# Designing a minibinder against a YjeF C-terminal domain-containing protein from Natrialbaceae

Target sequence: MGRLQRTLSNISEETGAVVTLTGNVDEIVADGERERNETGTSALTVAGTGDTMAGITASLLGQGMDRGDAAELGAWILGKSGELATAEYGPGVLATDVIDRIPDTIR

Starting binder: MEEAIRALDEVAEKINGGRSVSFTLKPVKGTFVLNVDVNPLYPMSDEDEALLTEALEVLMEEMKKQ

Co-folded model of the target and the binder:
Amino acid sequence: MGRLQRTLSNISEETGAVVTLTGNVDEIVADGERERNETGTSALTVAGTGDTMAGITASLLGQGMDRGDAAELGAWILGKSGELATAEYGPGVLATDVIDRIPDTIR
Amino acid sequence: MEEAIRALDEVAEKINGGRSVSFTLKPVKGTFVLNVDVNPLYPMSDEDEALLTEALEVLMEEMKKQ
């Protein structure tokens, strides 16, 4: 994991890309800086939400949000949605359950 | 760029039958969003990570050409 994380950080620095890591609670990488997302840990560990994370972040960037802010807000939205879905459905929560909670989160 | 993305996906598919890691790359005006989705139930070996890193570095060089 350390080697992968360092490579992702390098990609962010060298290309300006917004890099996010899902399925593992720990990482948003923007502007070469690593930040932990501590909101909604269950959503970030549910396999199959990575495409959604990328879509949310890309949408926020397209609306003009700064790279780090877009990644942080995207991670927060997905994580909070996962908390809501887990509270309703328990540990058997699916990616689609998490996605269904996104509208409630962004109010 | 397409060849680099394909090579990365091929490496990912070989790691625990594609169960350990997957990638999403979305172009956004002026940059990209890259997501890495990791499944900790299927941990990667050091060799798997090294192969993945090599493919990511090739992708990085292609992204820099944009």

All structures and effects described here come from computational prediction, and no binding was measured.

## 1. F32Y + E49Y

Binder F32, in strand 2, pairs its backbone with target V18, while binder E49, in helix 2, hydrogen-bonds to the backbone of target M1. The mutant is predicted to be harmless but no improvement, so the starting design remains the current lead. Y32 keeps the pairing, which needs no particular side chain, and Y49 trades the hydrogen bond for packing against target M1 and L4.

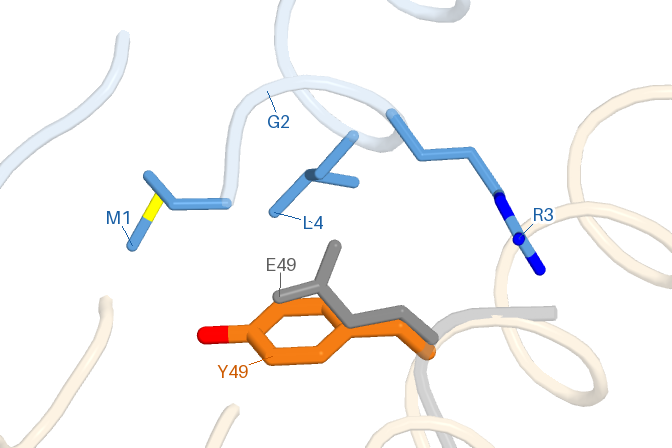
E49Y beside target M1, G2, R3 and L4, with the old side chain gray, the new one orange and target residues blue. Throughout, dashed lines are the polar contacts of just the one model drawn; the text goes by what most predictions agree on, which may be fewer bonds.

## 2. V28I + F32L + L52W

Binder V28, in strand 1, rests against target A58 and L61, F32 pairs with target V18, and L52 has no stable contact. Predicted binding is much weaker. I28 and L32 keep their partners and W52 reaches target L4, but binder T24 and K26 lose target A54. The added bulk may displace strand 1.

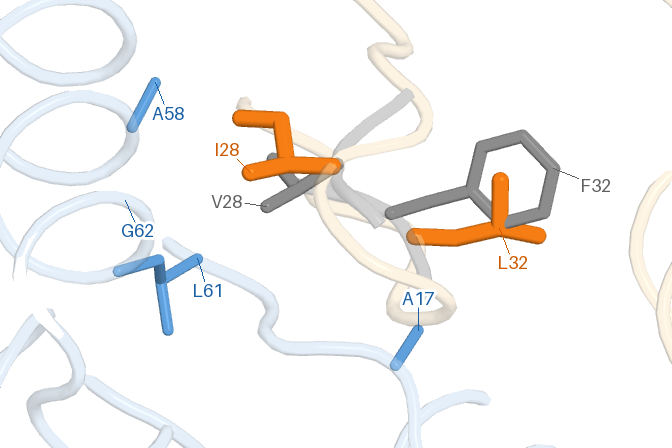
V28I and F32L with target A17, A58, L61 and G62.

## 3. R6K + V38I + T53V

Binder R6 lies off the interface, V38 touches target M1 and pairs with T22, and binder T53 meets target R3 and T7. Predicted binding is essentially unchanged. I38 adds target L21, and V53 packs as threonine did, suggesting that the hydroxyl is dispensable.

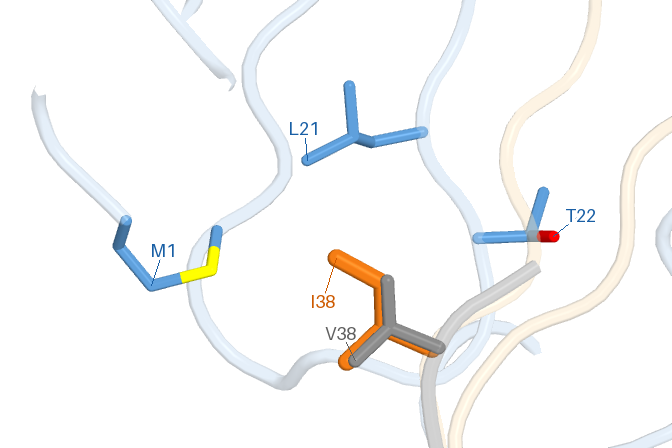
V38I with target M1, L21 and T22.

## 4. F32N + D37S + P40L + M44R

Besides the pairing at F32, these substitutions affect binder D37, which hydrogen-bonds to the backbone of target G48 and G50, and loop residues P40 and M44, which only graze the target. The result is a large predicted loss. The binder shifts: N32 loses its pairing, S37 loses the hydrogen bonds, and L40 now pairs with target T22. Strand 2 appears to have slipped out of register, though no single substitution can be blamed.

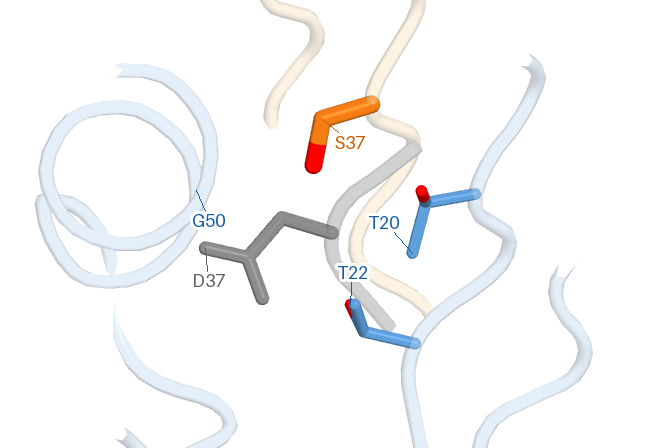
D37S near target T20, T22 and G50, with the old binder superimposed on the new pose.

## 5. D37S + N39A + M63Q + K64Q

Binder D37 holds the target's glycine-rich loop, and N39 brushes target A47. In helix 2, M63 covers target I11 and T15, and K64 forms a salt bridge with target E14. The mutant is predicted to weaken binding. S37 bonds to target T22 instead of the glycines, A39 and Q63 make little or no contact, and Q64 retains a neutral hydrogen bond to E14. Losing both charge pairing and nonpolar cover may contribute.

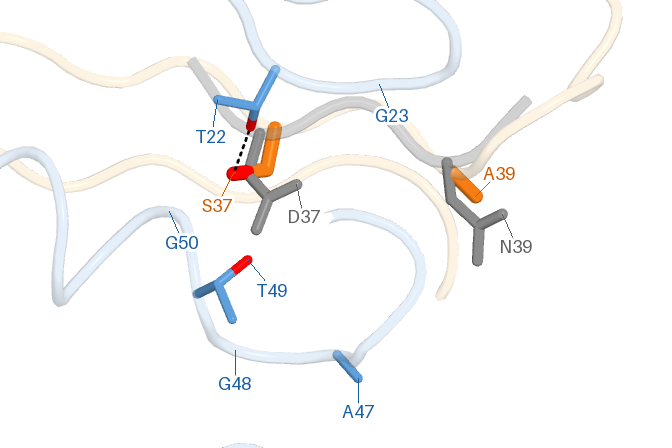
D37S and N39A with target T22, G23 and A47 to G50.

## 6. K26L + D37E

Binder K26 lies across target A54, G55 and A58, and D37 bonds to target G48 and G50. The pair is predicted to be helpful and becomes the current lead. L26 touches only A54, while E37 keeps the hydrogen bonds and adds packing against target A47. Leucine may suit the nonpolar helix face, and glutamate may reach the loop's backbone amides more comfortably, but their effects are not separated.

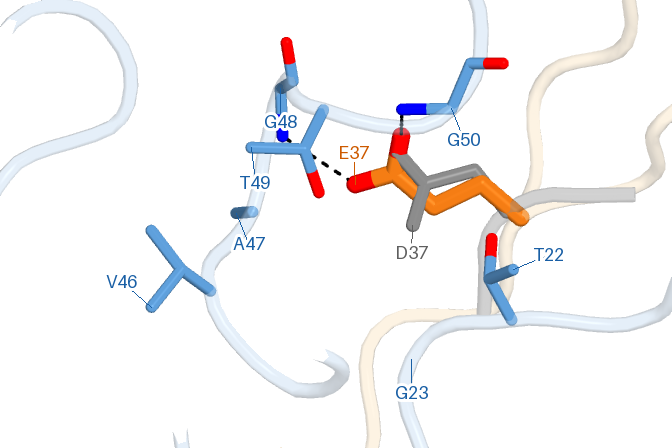
D37E with target T22, G23 and V46 to G50.

## 7. N35V + V36L

In strand 2, binder N35 hydrogen-bonds to target T20 and T22, and V36 contacts target L8 and L21. There is no clear predicted gain or loss, and the current lead stays. V35 exchanges the hydrogen bonds for packing on target M53 and A54 as well as G50, and L36 extends to target L4. Binder E49 and T53 lose contact with L4, perhaps offsetting the additions.

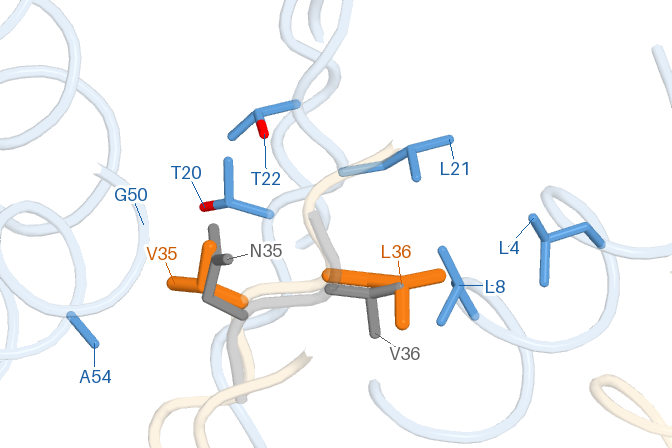
N35V and V36L with target L4, L8, T20, L21, T22, G50 and A54.

## 8. N35V + E57D

Binder N35 bonds to the two target threonines, whereas E57 only skims target T7. The substitutions are predicted to be harmless, without benefit. D57 stays peripheral and V35 again meets target G50, M53 and A54, so nonpolar packing apparently can replace the hydrogen bonds.

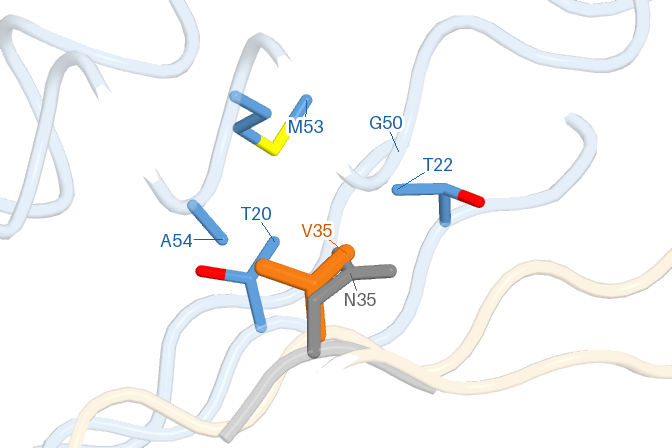
N35V with target T20, T22, G50, M53 and A54.

## 9. F32W + V33I + A50E + K64F

Binder F32 pairs with target V18, V33 sits against target A54, T57 and A58, A50 grazes target R3, and K64 bridges to target E14. Predicted binding is weaker. W32 keeps its pairing and E50 packs against R3, but F64 cannot form the salt bridge. I33 reaches target L61 as binder V28 loses it, which could reflect crowding.

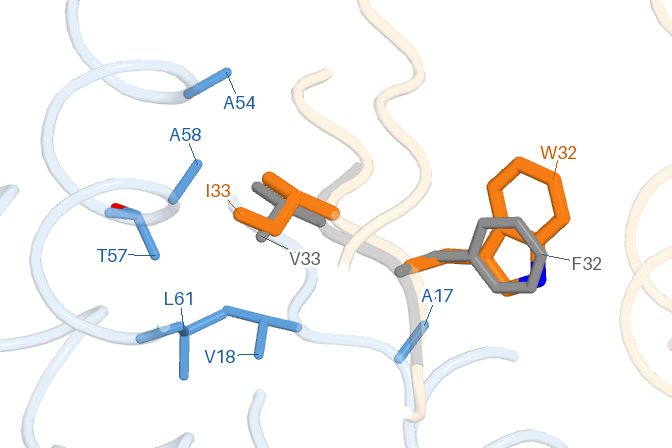
F32W and V33I with target A17, V18, A54, T57, A58 and L61.

## 10. N35V + V36L + L41D

Binder N35 and V36 engage the target's T20 to T22 stretch, and loop residue L41 has no lasting contact. The prediction is about level with the current lead. D41 stays clear of the target, V35 packs as before, and L36 swaps target L8 for L4, apparently an even exchange.

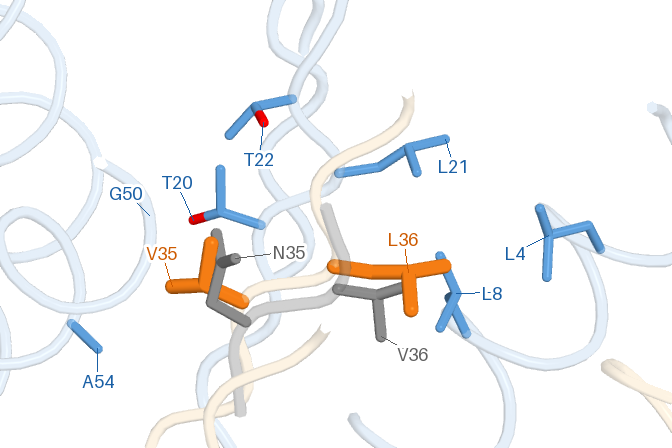
N35V and V36L among target L4, L8, T20, L21, T22, G50 and A54.

## 11. V36L + D48E + E57D

Binder V36 touches target L8 and L21, while D48 and E57 make little or no contact. Again, predicted binding hardly moves. L36 contacts target L4 and L21 with its backbone pairing intact, and both acids remain peripheral. Either aliphatic side chain seems acceptable at 36 in this background.

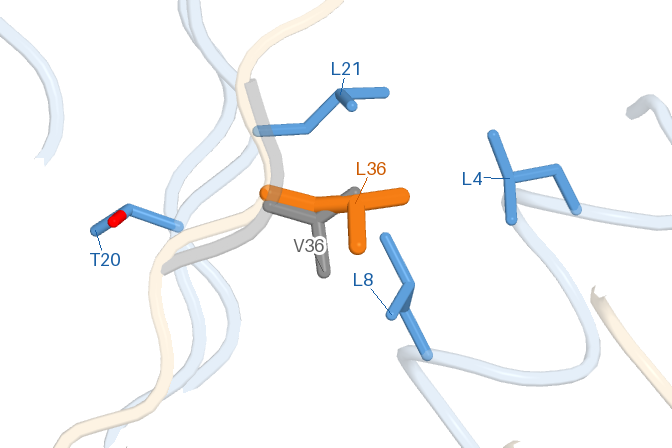
V36L with target L4, L8, T20 and L21.

## 12. P27R + N35V + V36L

Binder P27, in strand 1, has no stable target contact; N35 bonds to target T20 and T22, and V36 meets target L8 and L21. This mutant is predicted to strengthen binding and becomes the current lead. V35 covers target G50 and A54, and L36 spans target L4, L8 and L21.

Only P27R distinguishes it from mutant 7, yet R27 does not engage the target. Proline lacks a backbone NH, so replacing it may let the strand settle better. Nearby, binder T31 gives up its hydrogen bonds to target G16 and A17 and packs against target R67.

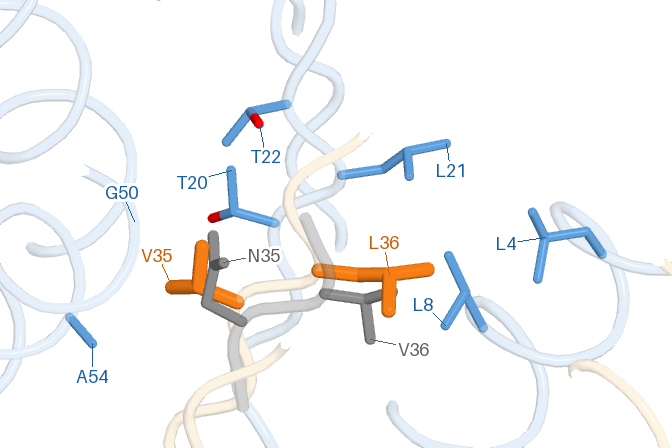
N35V and V36L beside target L4, L8, T20, L21, T22, G50 and A54.

## 13. L34F + E37S

Binder L34 pairs with target V18 and T20 and packs against V19, while binder E37 bonds to the backbone of target G50. The combination is predicted to be neutral and is not retained. F34 adds target L8, and S37 nearly lets go of the loop. The two effects may cancel, or the acid may be less important in this background.

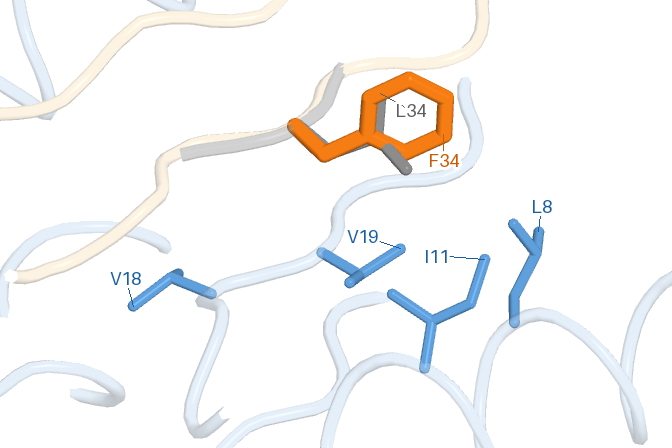
L34F with target L8, I11, V18 and V19.

## 14. V33I + V35N + L36V

Binder V33 contacts target A54 and T57, V35 contacts target G50 and A54, and L36 lies among target L4, L8 and L21. A large predicted loss follows. I33 adds target A58 and L61 and N35 recovers its hydrogen bonds, but N35 loses A54 and V36 loses L4. Reduced nonpolar packing or crowding at 33 could contribute, although the contacts hardly explain so large a drop.

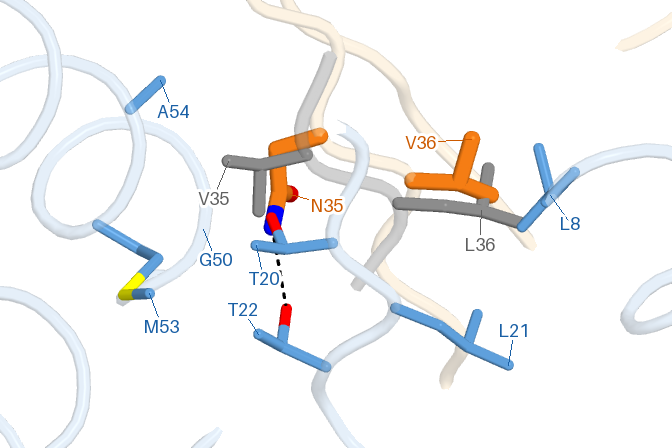
V35N and L36V with target L8, T20, L21, T22, G50, M53 and A54.

## 15. K29L + T31G + E57W

Binder K29, in the turn between the strands, hydrogen-bonds to the backbone of target G62. Binder T31 leans on target R67, and E57 forms a salt bridge with target R3. The mutant is predicted to be harmful. L29 and G31 lose their contacts, and W57 gives up the salt bridge to pack against target N10. Glycine may also loosen the hairpin.

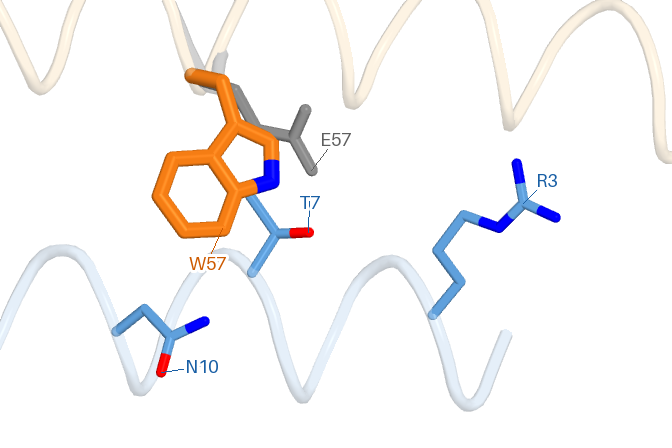
E57W with target R3, T7 and N10.

## 16. R19K + V35N

Binder R19 sits in a loop without target contact, and V35 packs against target G50 and A54. Predicted binding is weaker. K19 remains off the interface, while N35 regains bonds to target T20 and T22 but loses A54. Since R19K is conservative, position 35 is the likelier cause. Valine seems to matter here, although it showed no advantage in the earlier background.

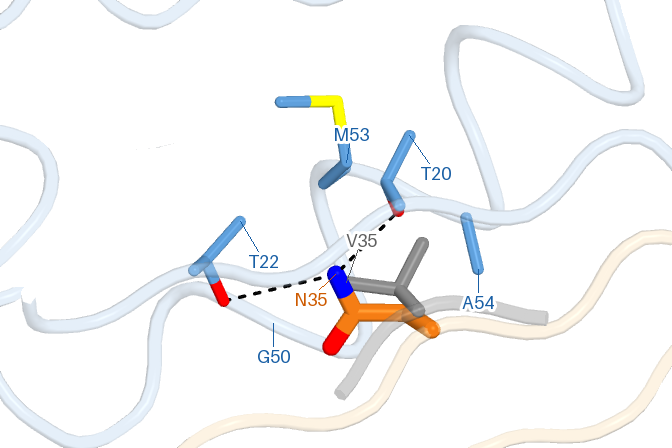
V35N with target T20, T22, G50, M53 and A54.

## 17. A12I + L41D + M44Y + E49R

Binder A12, in helix 1, and loop residues L41 and M44 have no stable target contacts; E49 touches target L4. Together the substitutions give a predicted gain, and the mutant becomes the current lead. R49 still packs against L4, Y44 and D41 only brush target L4 and T45 respectively, and I12 makes no contact. Binder L34 regains target I11. These modest changes do not explain the gain, which may arise within the binder's own fold.

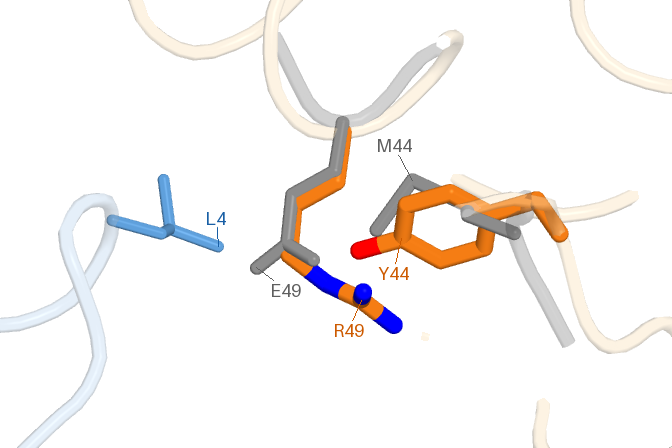
M44Y and E49R beside target L4.

## 18. V33A + N39G + M60D

Binder V33 packs against target V18, A54 and T57, N39 against target A47, and M60 against target N10, I11 and E14. The mutant is predicted to be very harmful, and no reliable bound structure emerges. Alanine and glycine remove packing surface, while D60 would put a negative charge beside nonpolar I11 and acidic E14. Any of these could contribute.

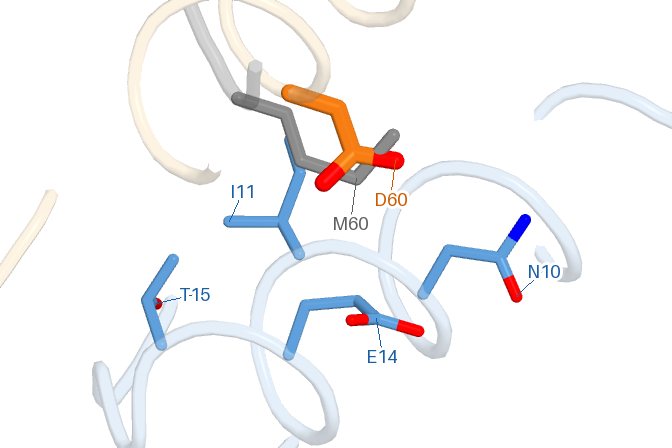
M60D with target N10, I11, E14 and T15.

## 19. V35N + L36V + E37D + T53V

Binder V35 covers target G50 and A54, L36 meets target L4 and L21, E37 bonds to the backbone of target G48, T49 and G50, and T53 touches target R3 and T7. Predicted binding is far weaker. N35 and D37 gain hydrogen bonds to target T22, but contacts with A54, L4 and T49 are lost from positions 35, 36 and 37 respectively. V53 packs as before, which points toward the strand substitutions as a group.

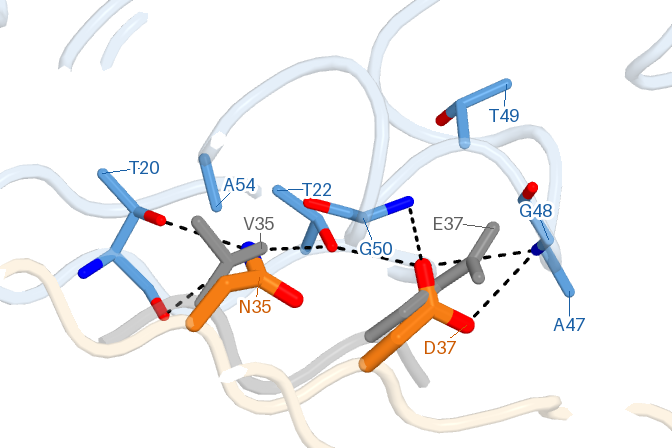
V35N and E37D with target T20, T22, A47 to G50 and A54.

## The final design and what the target wants

Mutant 17 is the best design, with a confidently modelled interface and much stronger predicted binding than the start. It carries A12I + K26L + P27R + N35V + V36L + D37E + L41D + M44Y + E49R.

Final binder: MEEAIRALDEVIEKINGGRSVSFTLLRVKGTFVLVLEVNPDYPYSDEDRALLTEALEVLMEEMKKQ

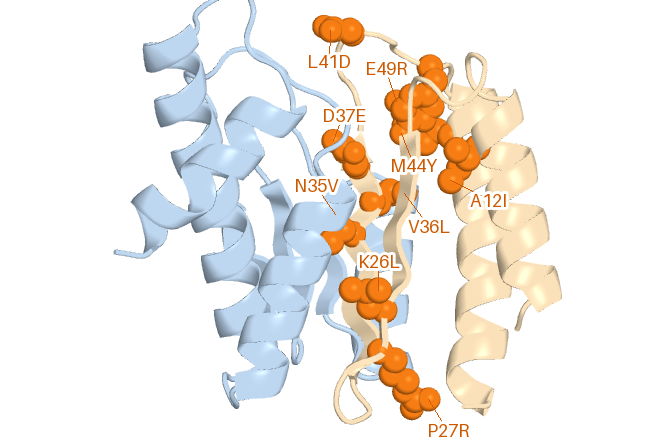
The final complex, with the target pale blue, the binder pale orange and substituted side chains as orange spheres.

The predictions favor a binder strand whose backbone pairs with target V18, T20 and T22 through positions 32, 34 and 36. On one face, binder L34 and L36 supply nonpolar side chains for target L4, I11, V19 and L21. On the other, compact V33 and V35, joined by L26 and V28 from strand 1, cover the target helix from G50 to L61. Glutamate at binder 37 suits the backbone amides of target G48 to G50, although serine is tolerated alongside L34F.

Along helix 2, the favored designs keep methionines at 60 and 63 over target I11, and lysine at 64 opposite target E14. They also keep K29 and T31 around the hairpin turn and replace the proline at 27.

The predictions argue against restoring asparagine at 35 in the later designs, resizing V33, placing an acid at 60 or removing the charge at 64. Each of these was tried only alongside other substitutions, so the individual warnings are tentative.